# Designing a minibinder for S-adenosylmethionine decarboxylase

The target is S-adenosylmethionine decarboxylase proenzyme from Alphaproteobacteria.

Target sequence: MAQRPSVATMPPSLEQEFPRSRPRLTTGMPTTVTSTPDYFIEEDGQVFAGRHVLADFWDCNNLDRADVIERAFRKAAMAAGATLLDIRLHRFPSSGGISGVAILAESHISIHTWPERGYAALDIFMCGACDPYRALPALREALHPARVQTHEQRRGLTP

Starting binder: HRRRRLRRRARRAYRRFQRALREYSAAFRRLHAVLRRRRENGGSDGPNREELEREVNRAFRAVFRAVAAMHAAYRAWLRALERFRRS

The two are predicted to dock like this:
């Protein structure tokens, strides 16, 4: 039997198996970003509640510096136009690794670091008109990754 | 045969990642609700300060667990997808 995943369970398009272009932020920003009365986003023929960007940073600096990460969260929130409500950081004594969250109005940023591996796992979720990609430069400036990989997941996607 | 098996594995990993994303979102919604209650009760100086702070701490711990689980599921999906792509 050929498995037919629903839209919500389908893997991201592989280039040869899913010829549709994938939604992403590029130089081709939509000319109009509109919100529905329930604050959903309409973009590229899709309706969704928000953007969730997962970012992998490799070969970083400052991954054991809670003060650096906190300042980066504050700068990232400001750059994205989001109101900062709370920050919580937890440092693991053995590795110096940090787990952290910044709680924003209707949005959040999280990080988990492995200083011994030079690796940080970040994610940025924002709804409404806020753009999570505007948060990335502050995080890159603070952590100096040699490589960055991102994946965008649209949340609350409707048919 | 091998390529089809790897595709099925990648699809299962994607479903697990999506499930982890839902649990991640639920944990954040609960945290936002607790933080809203703290603000509405006079902030950290309100009459129920210590109990509310314990509740905030519990909600943050749940978020940290959900974030870790979500990233683990995401990485597992990326690995499964890469194996399929190389097949």
């Amino acid at each position: 039997m050929a498995q037919r995943p629903s839209v919500a369970t389908m893997p991201p398009s592989l280039e040869q198996e899913f010829p549709r272009s994938r939604p992403r932020l590029t130089t081709g920003m939509p000319t109009t970003v509109t919100s529905t009365p329930d604050y959903f986003i309409e973009e590229d023929g899709q309706v969704f509640a928000g953007r969730h960007v997962l970012a992998d940073f490799w070969d970083c600096n400052n991954l054991d510096r809670a003060d650096v990460i906190e300042r980066a969260f504050r700068k990232a929130a400001m750059a994205a136009g989001a109101t900062l409500l709370d920050i919580r950081l937890h440092r693991f004594p053995s590795s110096g690794g940090i787990s952290g969250v910044a709680i924003l109005a209707e949005s959040h940023i999280s990080i988990h670091t492995w200083p011994e591996r030079g690796y940080a796992a970040l994610d940025i979720f924002m709804c409404g008109a806020c753009d999570p990609y505007r948060a990335l430069p502050a995080l890159r400036e603070a952590l100096h990754p040699a490589r960055v990989q991102t994946h965008e997941q649209r949340r609350g996607l409707t048919p | 045969h091998r390529r089809r098996r790897l595709r099925r594995r990648a699809r299962r990993a994607y479903r697990r990642f999506q499930r982890a994303l839902r649990e991640y979102s639920a944990a954040f919604r609960r945290l936002h609700a607790v933080l809203r209650r703290r603000r509405e009760n006079g902030g950290s100086d309100g009459p129920n300060r210590e109990e509310l702070e314990r509740e905030v701490n519990r909600a943050f711990r749940a978020v940290f667990r959900a974030v870790a689980a979500m990233h683990a599921a995401y990485r597992a999906w990326l690995r499964a997808l890469e194996r399929f792509r190389r097949s």

All structures and binding effects here are computed estimates that only experiments could confirm.

## Along the binder's first helix

What is the verdict on F28Y with R38Y? In the template, meaning the best design so far, binder F28 rests on target I103 and H108, and R38 forms a salt bridge with target D86. Unfavorable: predicted binding is weaker. Y28 keeps those partners and adds target V101, but Y38 has no steady contact. The lost charge pair is a plausible cause, though neither change is tested alone.

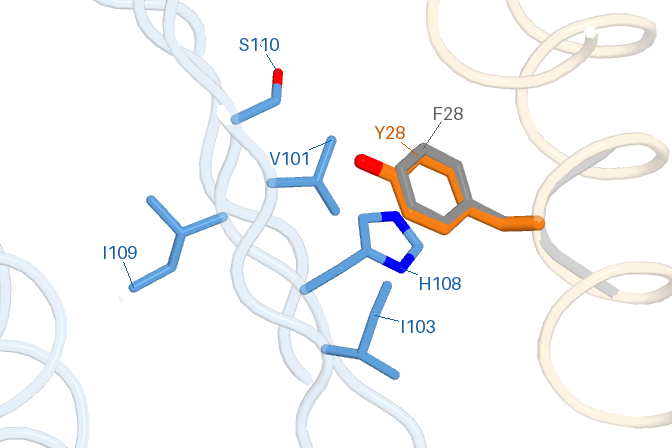
F28Y near target V101, I103 and H108, with the old binder overlaid on the new pose, the old side chain gray, the new one orange and target residues blue. Only one of the repeated predictions is pictured each time, with dashes for its possible hydrogen bonds; the text goes by what most predictions agree on, which may be fewer bonds.

Can Y14T with R22E out-bind the template? Binder Y14 packs against target P11, while R22 only grazes target R155. No, the prediction is about a tie. T14 brushes target F18, and E22 stays too marginal to pair with R155. Binder F84 and R85 gain contacts with target F18, perhaps offsetting polar links lost elsewhere.

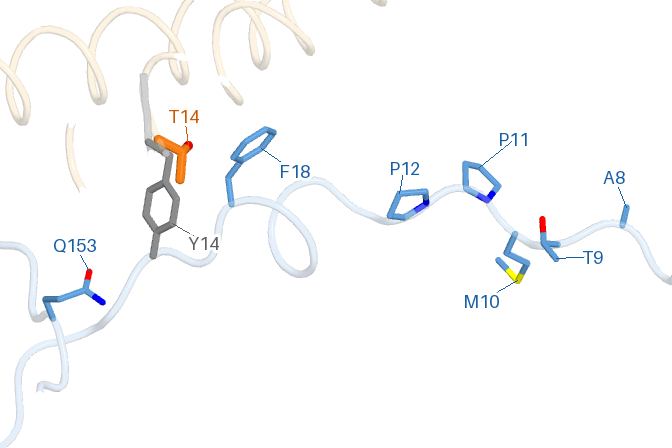
Y14T beside target P11, F18 and Q153.

Would Q18L with L21E disrupt binding? Binder Q18 hydrogen-bonds to target Q153, and L21 packs against the same residue. No, predicted binding improves, and this mutant becomes the template. L18 makes only glancing contact, but E21 hydrogen-bonds to target H52 and forms a salt bridge with R155. An acid probably suits this polar, basic patch better than leucine, although the gain belongs to the pair.

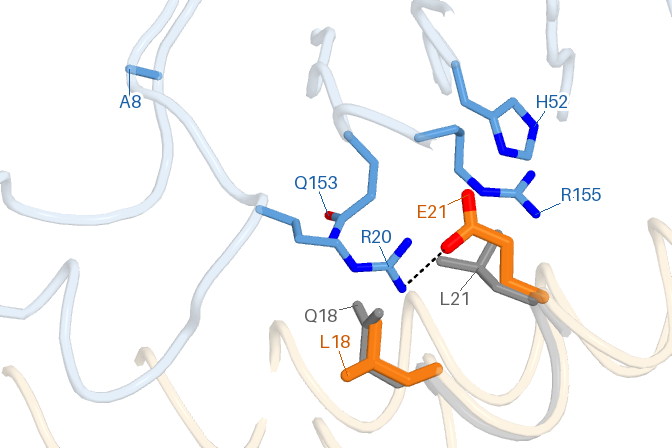
L21E and Q18L near target R20, H52, Q153 and R155.

## Across the target's strands

How does F60Y fare? Binder F60, on the second helix, lies against target R88 and V101. Favorably: modelled binding is stronger, and Y60 joins the template. The ring keeps its packing, also touches target I103, and hydrogen-bonds to target D86. Tyrosine seems to suit a spot where a greasy surface borders an acid that can accept its hydroxyl.

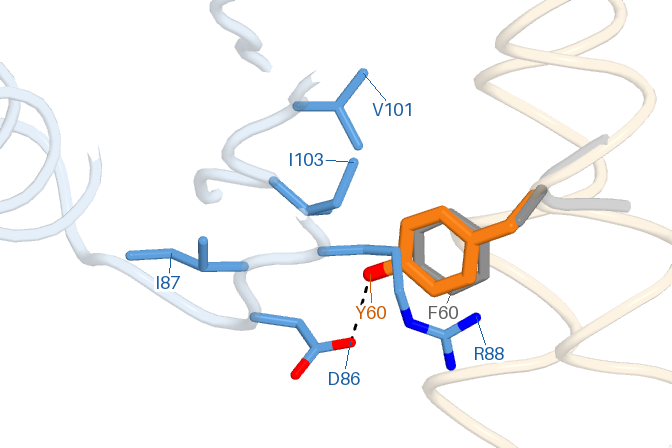
F60Y among target D86, R88, V101 and I103.

Can R7M with E21F beat the template? Binder R7 leans on target F18, while E21 holds its polar links to target H52 and R155. No, it falls far short in the prediction. M7 loses steady contact, and F21 packs on target H52, Q153 and R155 without the hydrogen bond or salt bridge. With the earlier leucine, this suggests that position 21 needs more than hydrophobic bulk, though R7M may share the blame.

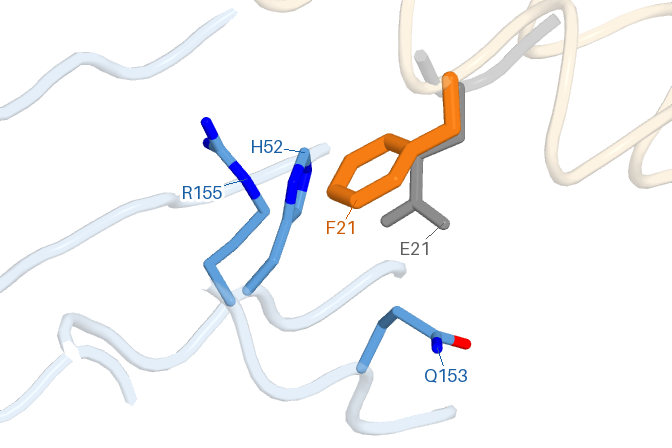
E21F against target H52, Q153 and R155.

Would H71Y with R75S disrupt binding? Binder H71 sits on target A121, L122 and D123 and hydrogen-bonds to D123, while R75 skims target Y119 and A121. Yes, predicted binding drops sharply. Y71 hydrogen-bonds to the backbone of target A55 and L122 but loses D123, and S75 makes no lasting contact. The larger ring may fit poorly where histidine meets the acid, but the effects of the two changes cannot be separated.

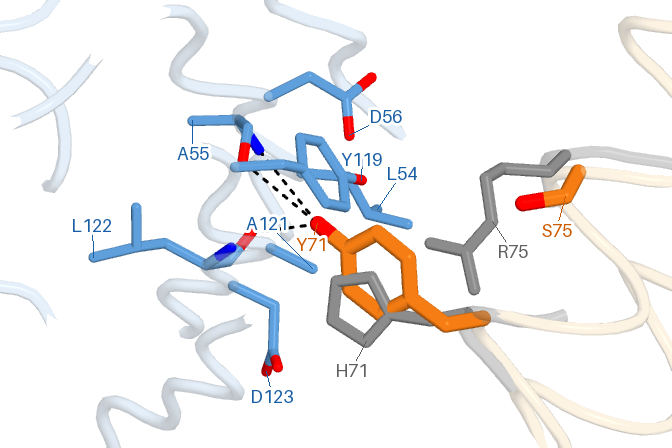
H71Y and R75S near target A55, Y119, A121, L122 and D123.

What is the verdict on F64L? Binder F64 spreads over target R88, S99, G100 and V101. Unfavorable: binding is expected to weaken. L64 still touches S99 and G100 but misses R88 and V101. Glycine has no side chain, so it leaves a shallow floor that a broad, flat ring probably covers better than a branched chain.

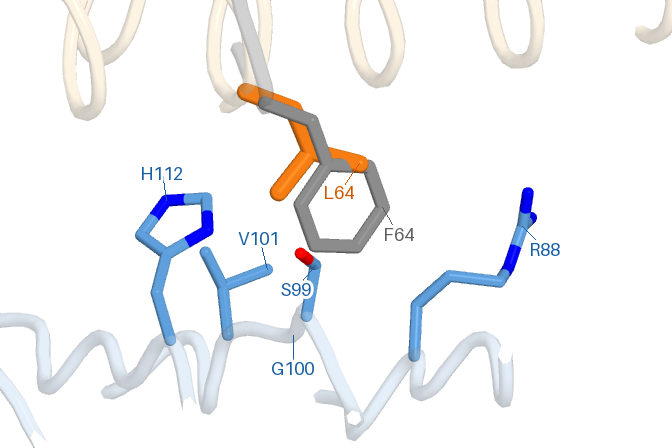
F64L over target R88, S99, G100 and V101.

Can F64V with W77I out-bind the template? Binder F64 covers that same patch, and W77 packs against target E17, P19 and H151. No, it is predicted to do far worse. The model cannot place this mutant reliably, so its contacts are unknown. Replacing both rings with small branched side chains may remove too much packing surface.

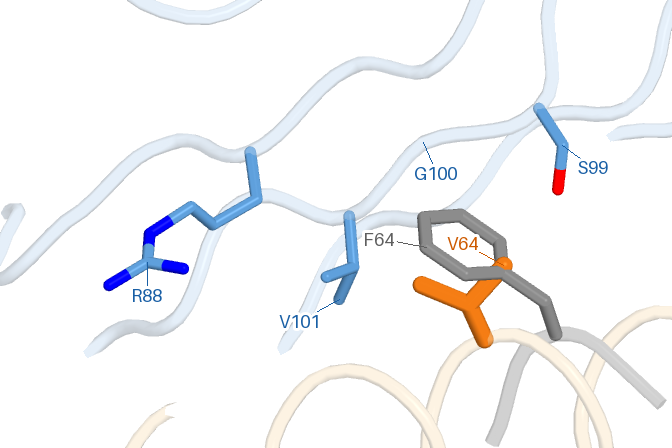
F64V with target R88, S99, G100 and V101.

## Around the edges of the interface

Would W77Q alone disrupt binding? Binder W77 spans target E17 and P19, near the start of that chain, and the strand residue H151. Yes, computed binding is weaker. Q77 gives up this packing for a hydrogen bond to target S21, and nearby contacts rearrange. An exposed polar link apparently cannot replace tryptophan's broad surface.

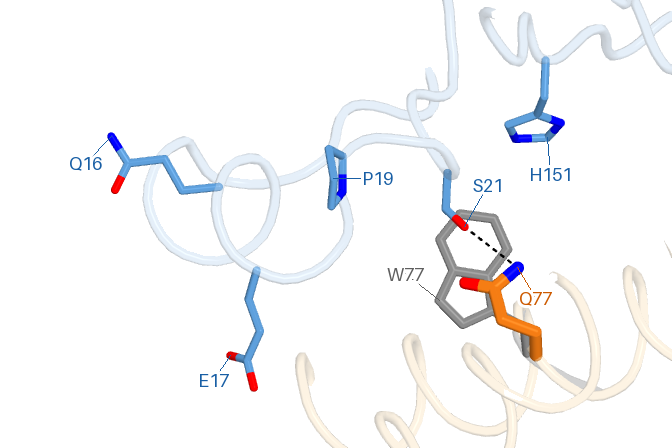
W77Q near target E17, P19, S21 and H151.

How does R38F with Y60F fare? Binder R38 pairs with target D86, though it also lies near the like charge of target R88, and Y60 hydrogen-bonds to D86. Unfavorably: predicted binding falls. F60 keeps the ring packing and F38 finds no stable partner, so both links to D86 vanish. Undoing the helpful F60Y probably explains at least part of the loss.

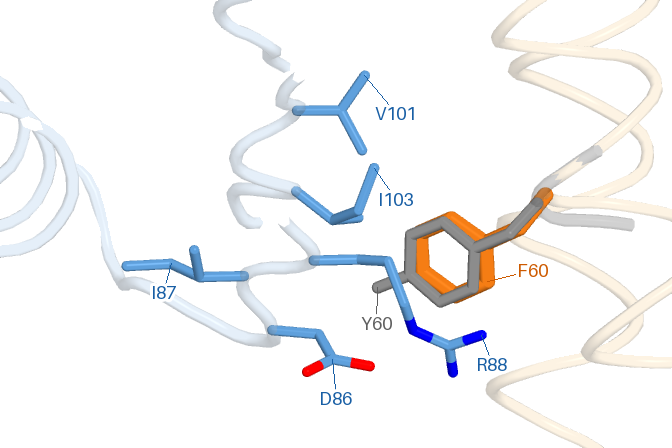
Y60F beside target D86, R88, V101 and I103.

Can R19D out-bind the template? Binder R19, on the first helix, has no steady contact with the target. No, the two are roughly level in the model. D19 makes none either, which is probably why even a charge reversal matters so little here.

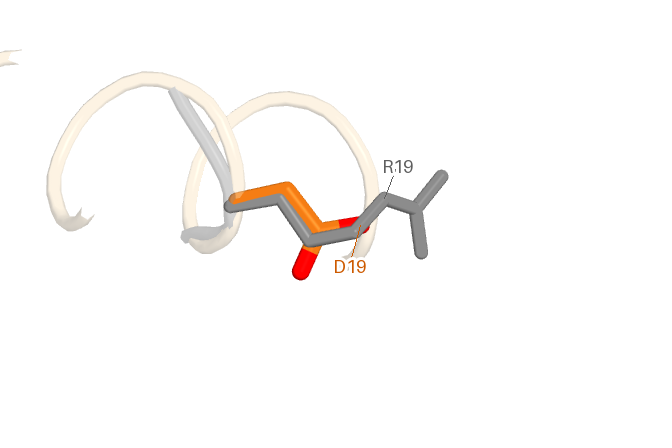
R19D, with no target residue close enough to be drawn.

Would Y74H with L78E disrupt binding? Binder Y74 packs on target L54 and H151, while L78 has no regular partner. Yes, modelled binding suffers. H74 keeps both contacts, but E78 brings a negative charge close to target D56. Repulsion between the acids is a reasonable explanation, although the smaller ring could contribute.

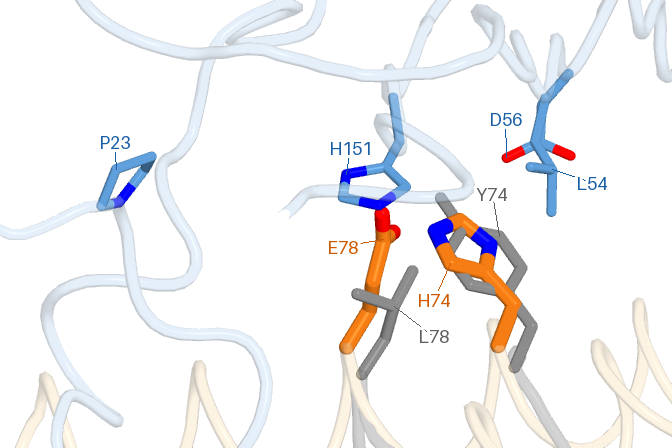
Y74H and L78E near target L54, D56 and H151.

## Near the target's histidines and its N-terminal loop

What is the verdict on Y24S with V67T? Binder Y24 packs against and hydrogen-bonds to target H52, H108 and D123, and V67 touches target S110. Favorable: predicted binding is stronger, and both changes enter the template. S24 has no steady contact, while T67 and the backbone of binder A68 hydrogen-bond to target H112. Threonine adds a hydroxyl at about valine's size, and removing the tyrosine may let the helices settle differently. Neither change can take sole credit, but Y24's rich contacts are evidently dispensable in this pairing.

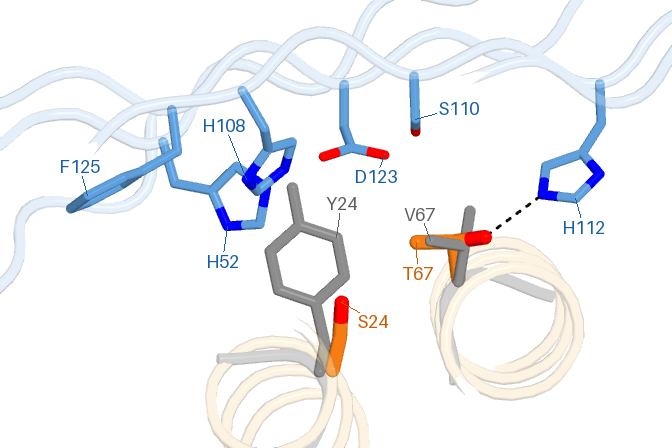
Y24S and V67T among target H52, H108, S110, H112 and D123.

Can S25G with Y74N beat the template? Binder S25 just brushes target R155, and Y74 rests on target L54 and H151. No, they come out about even in the prediction. G25 loses its light contact, while N74 keeps both partners and adds a hydrogen bond to H151. That bond may make up for the missing ring, so position 74 need not be aromatic.

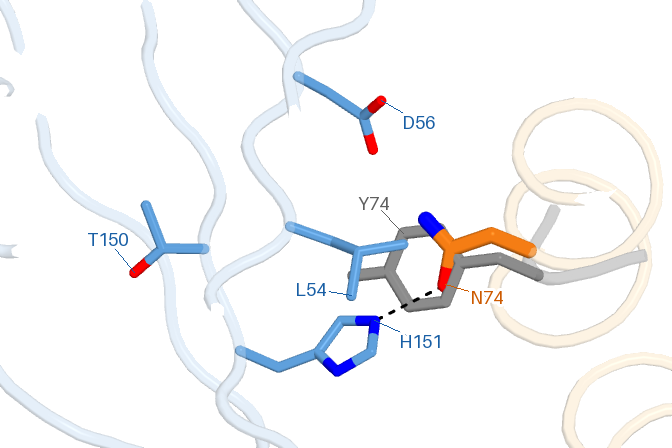
Y74N beside target L54, D56 and H151.

Would F28L disrupt binding? Binder F28 now packs on target V101, I103 and H108. No, predicted binding looks essentially undisturbed. L28 retains only H108, while binder S25 regains a hydrogen bond to target R155. The shift may compensate, or this ring may simply contribute less than its contacts suggest.

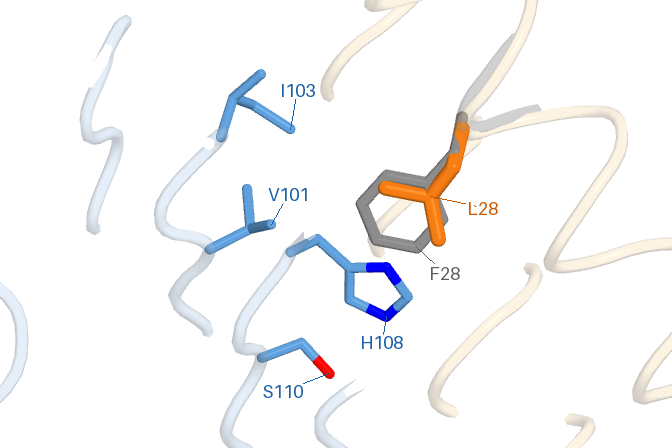
F28L near target V101, I103 and H108.

How does L81G fare? Binder L81, late in the second helix, lies against target F18 and P19. Indifferently: computed binding hardly changes. G81 has no steady contact, and the S25 bond to target R155 appears here too. Contacts with this part of the target shift often between mutants, so packing at position 81 may be worth little.

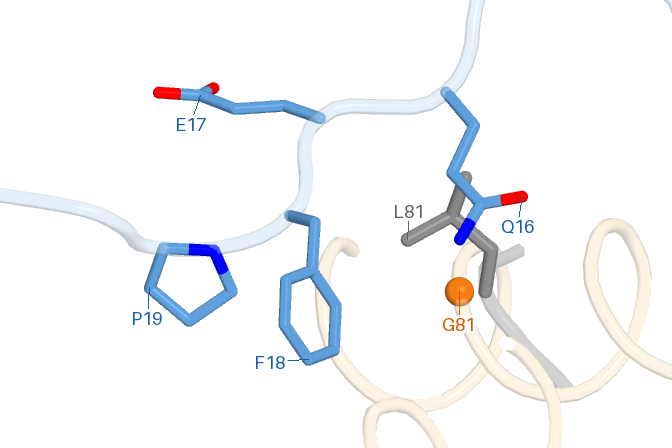
L81G near target E17, F18 and P19.

## What the target wants from a binder

The best design overall carries Q18L, L21E, Y24S, F60Y and V67T. It is predicted to bind far better than the starting binder, and its interface is modelled with confidence.

Final binder: HRRRRLRRRARRAYRRFLRAERESSAAFRRLHAVLRRRRENGGSDGPNREELEREVNRAYRAVFRATAAMHAAYRAWLRALERFRRS

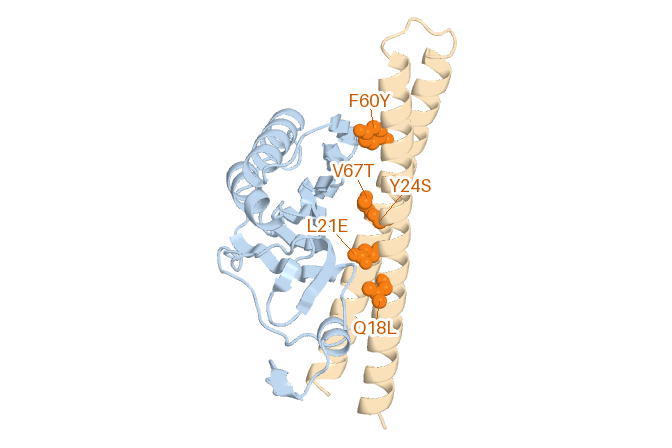
The final complex, with the target pale blue, the binder pale orange and side chains that differ from the start as orange spheres.

The clearest lessons come from single changes. The predictions favor tyrosine at binder position 60, packing on target R88, V101 and I103 while hydrogen-bonding to D86. They also favor large aromatic side chains at 64 and 77: phenylalanine over target S99 to V101, and tryptophan against target P19 and H151.

Paired changes suggest, less firmly, that the target's polar residues need matched partners. The predictions favor binder E21 by target H52 and R155, R38 by target D86, and H71 by target D123, with R75 kept alongside. They also favor T67, bonded to target H112, together with a small serine at binder position 24.

Binder positions 19, 28 and 81 tolerate the single changes tried, and 14, 22, 25 and 74 tolerate certain paired ones. On these predictions, avoid shrinking the rings at 64 and 77 or stripping the polar partners from target D86, and be wary of a hydrophobic residue at 21 or an acid at 78, next to target D56.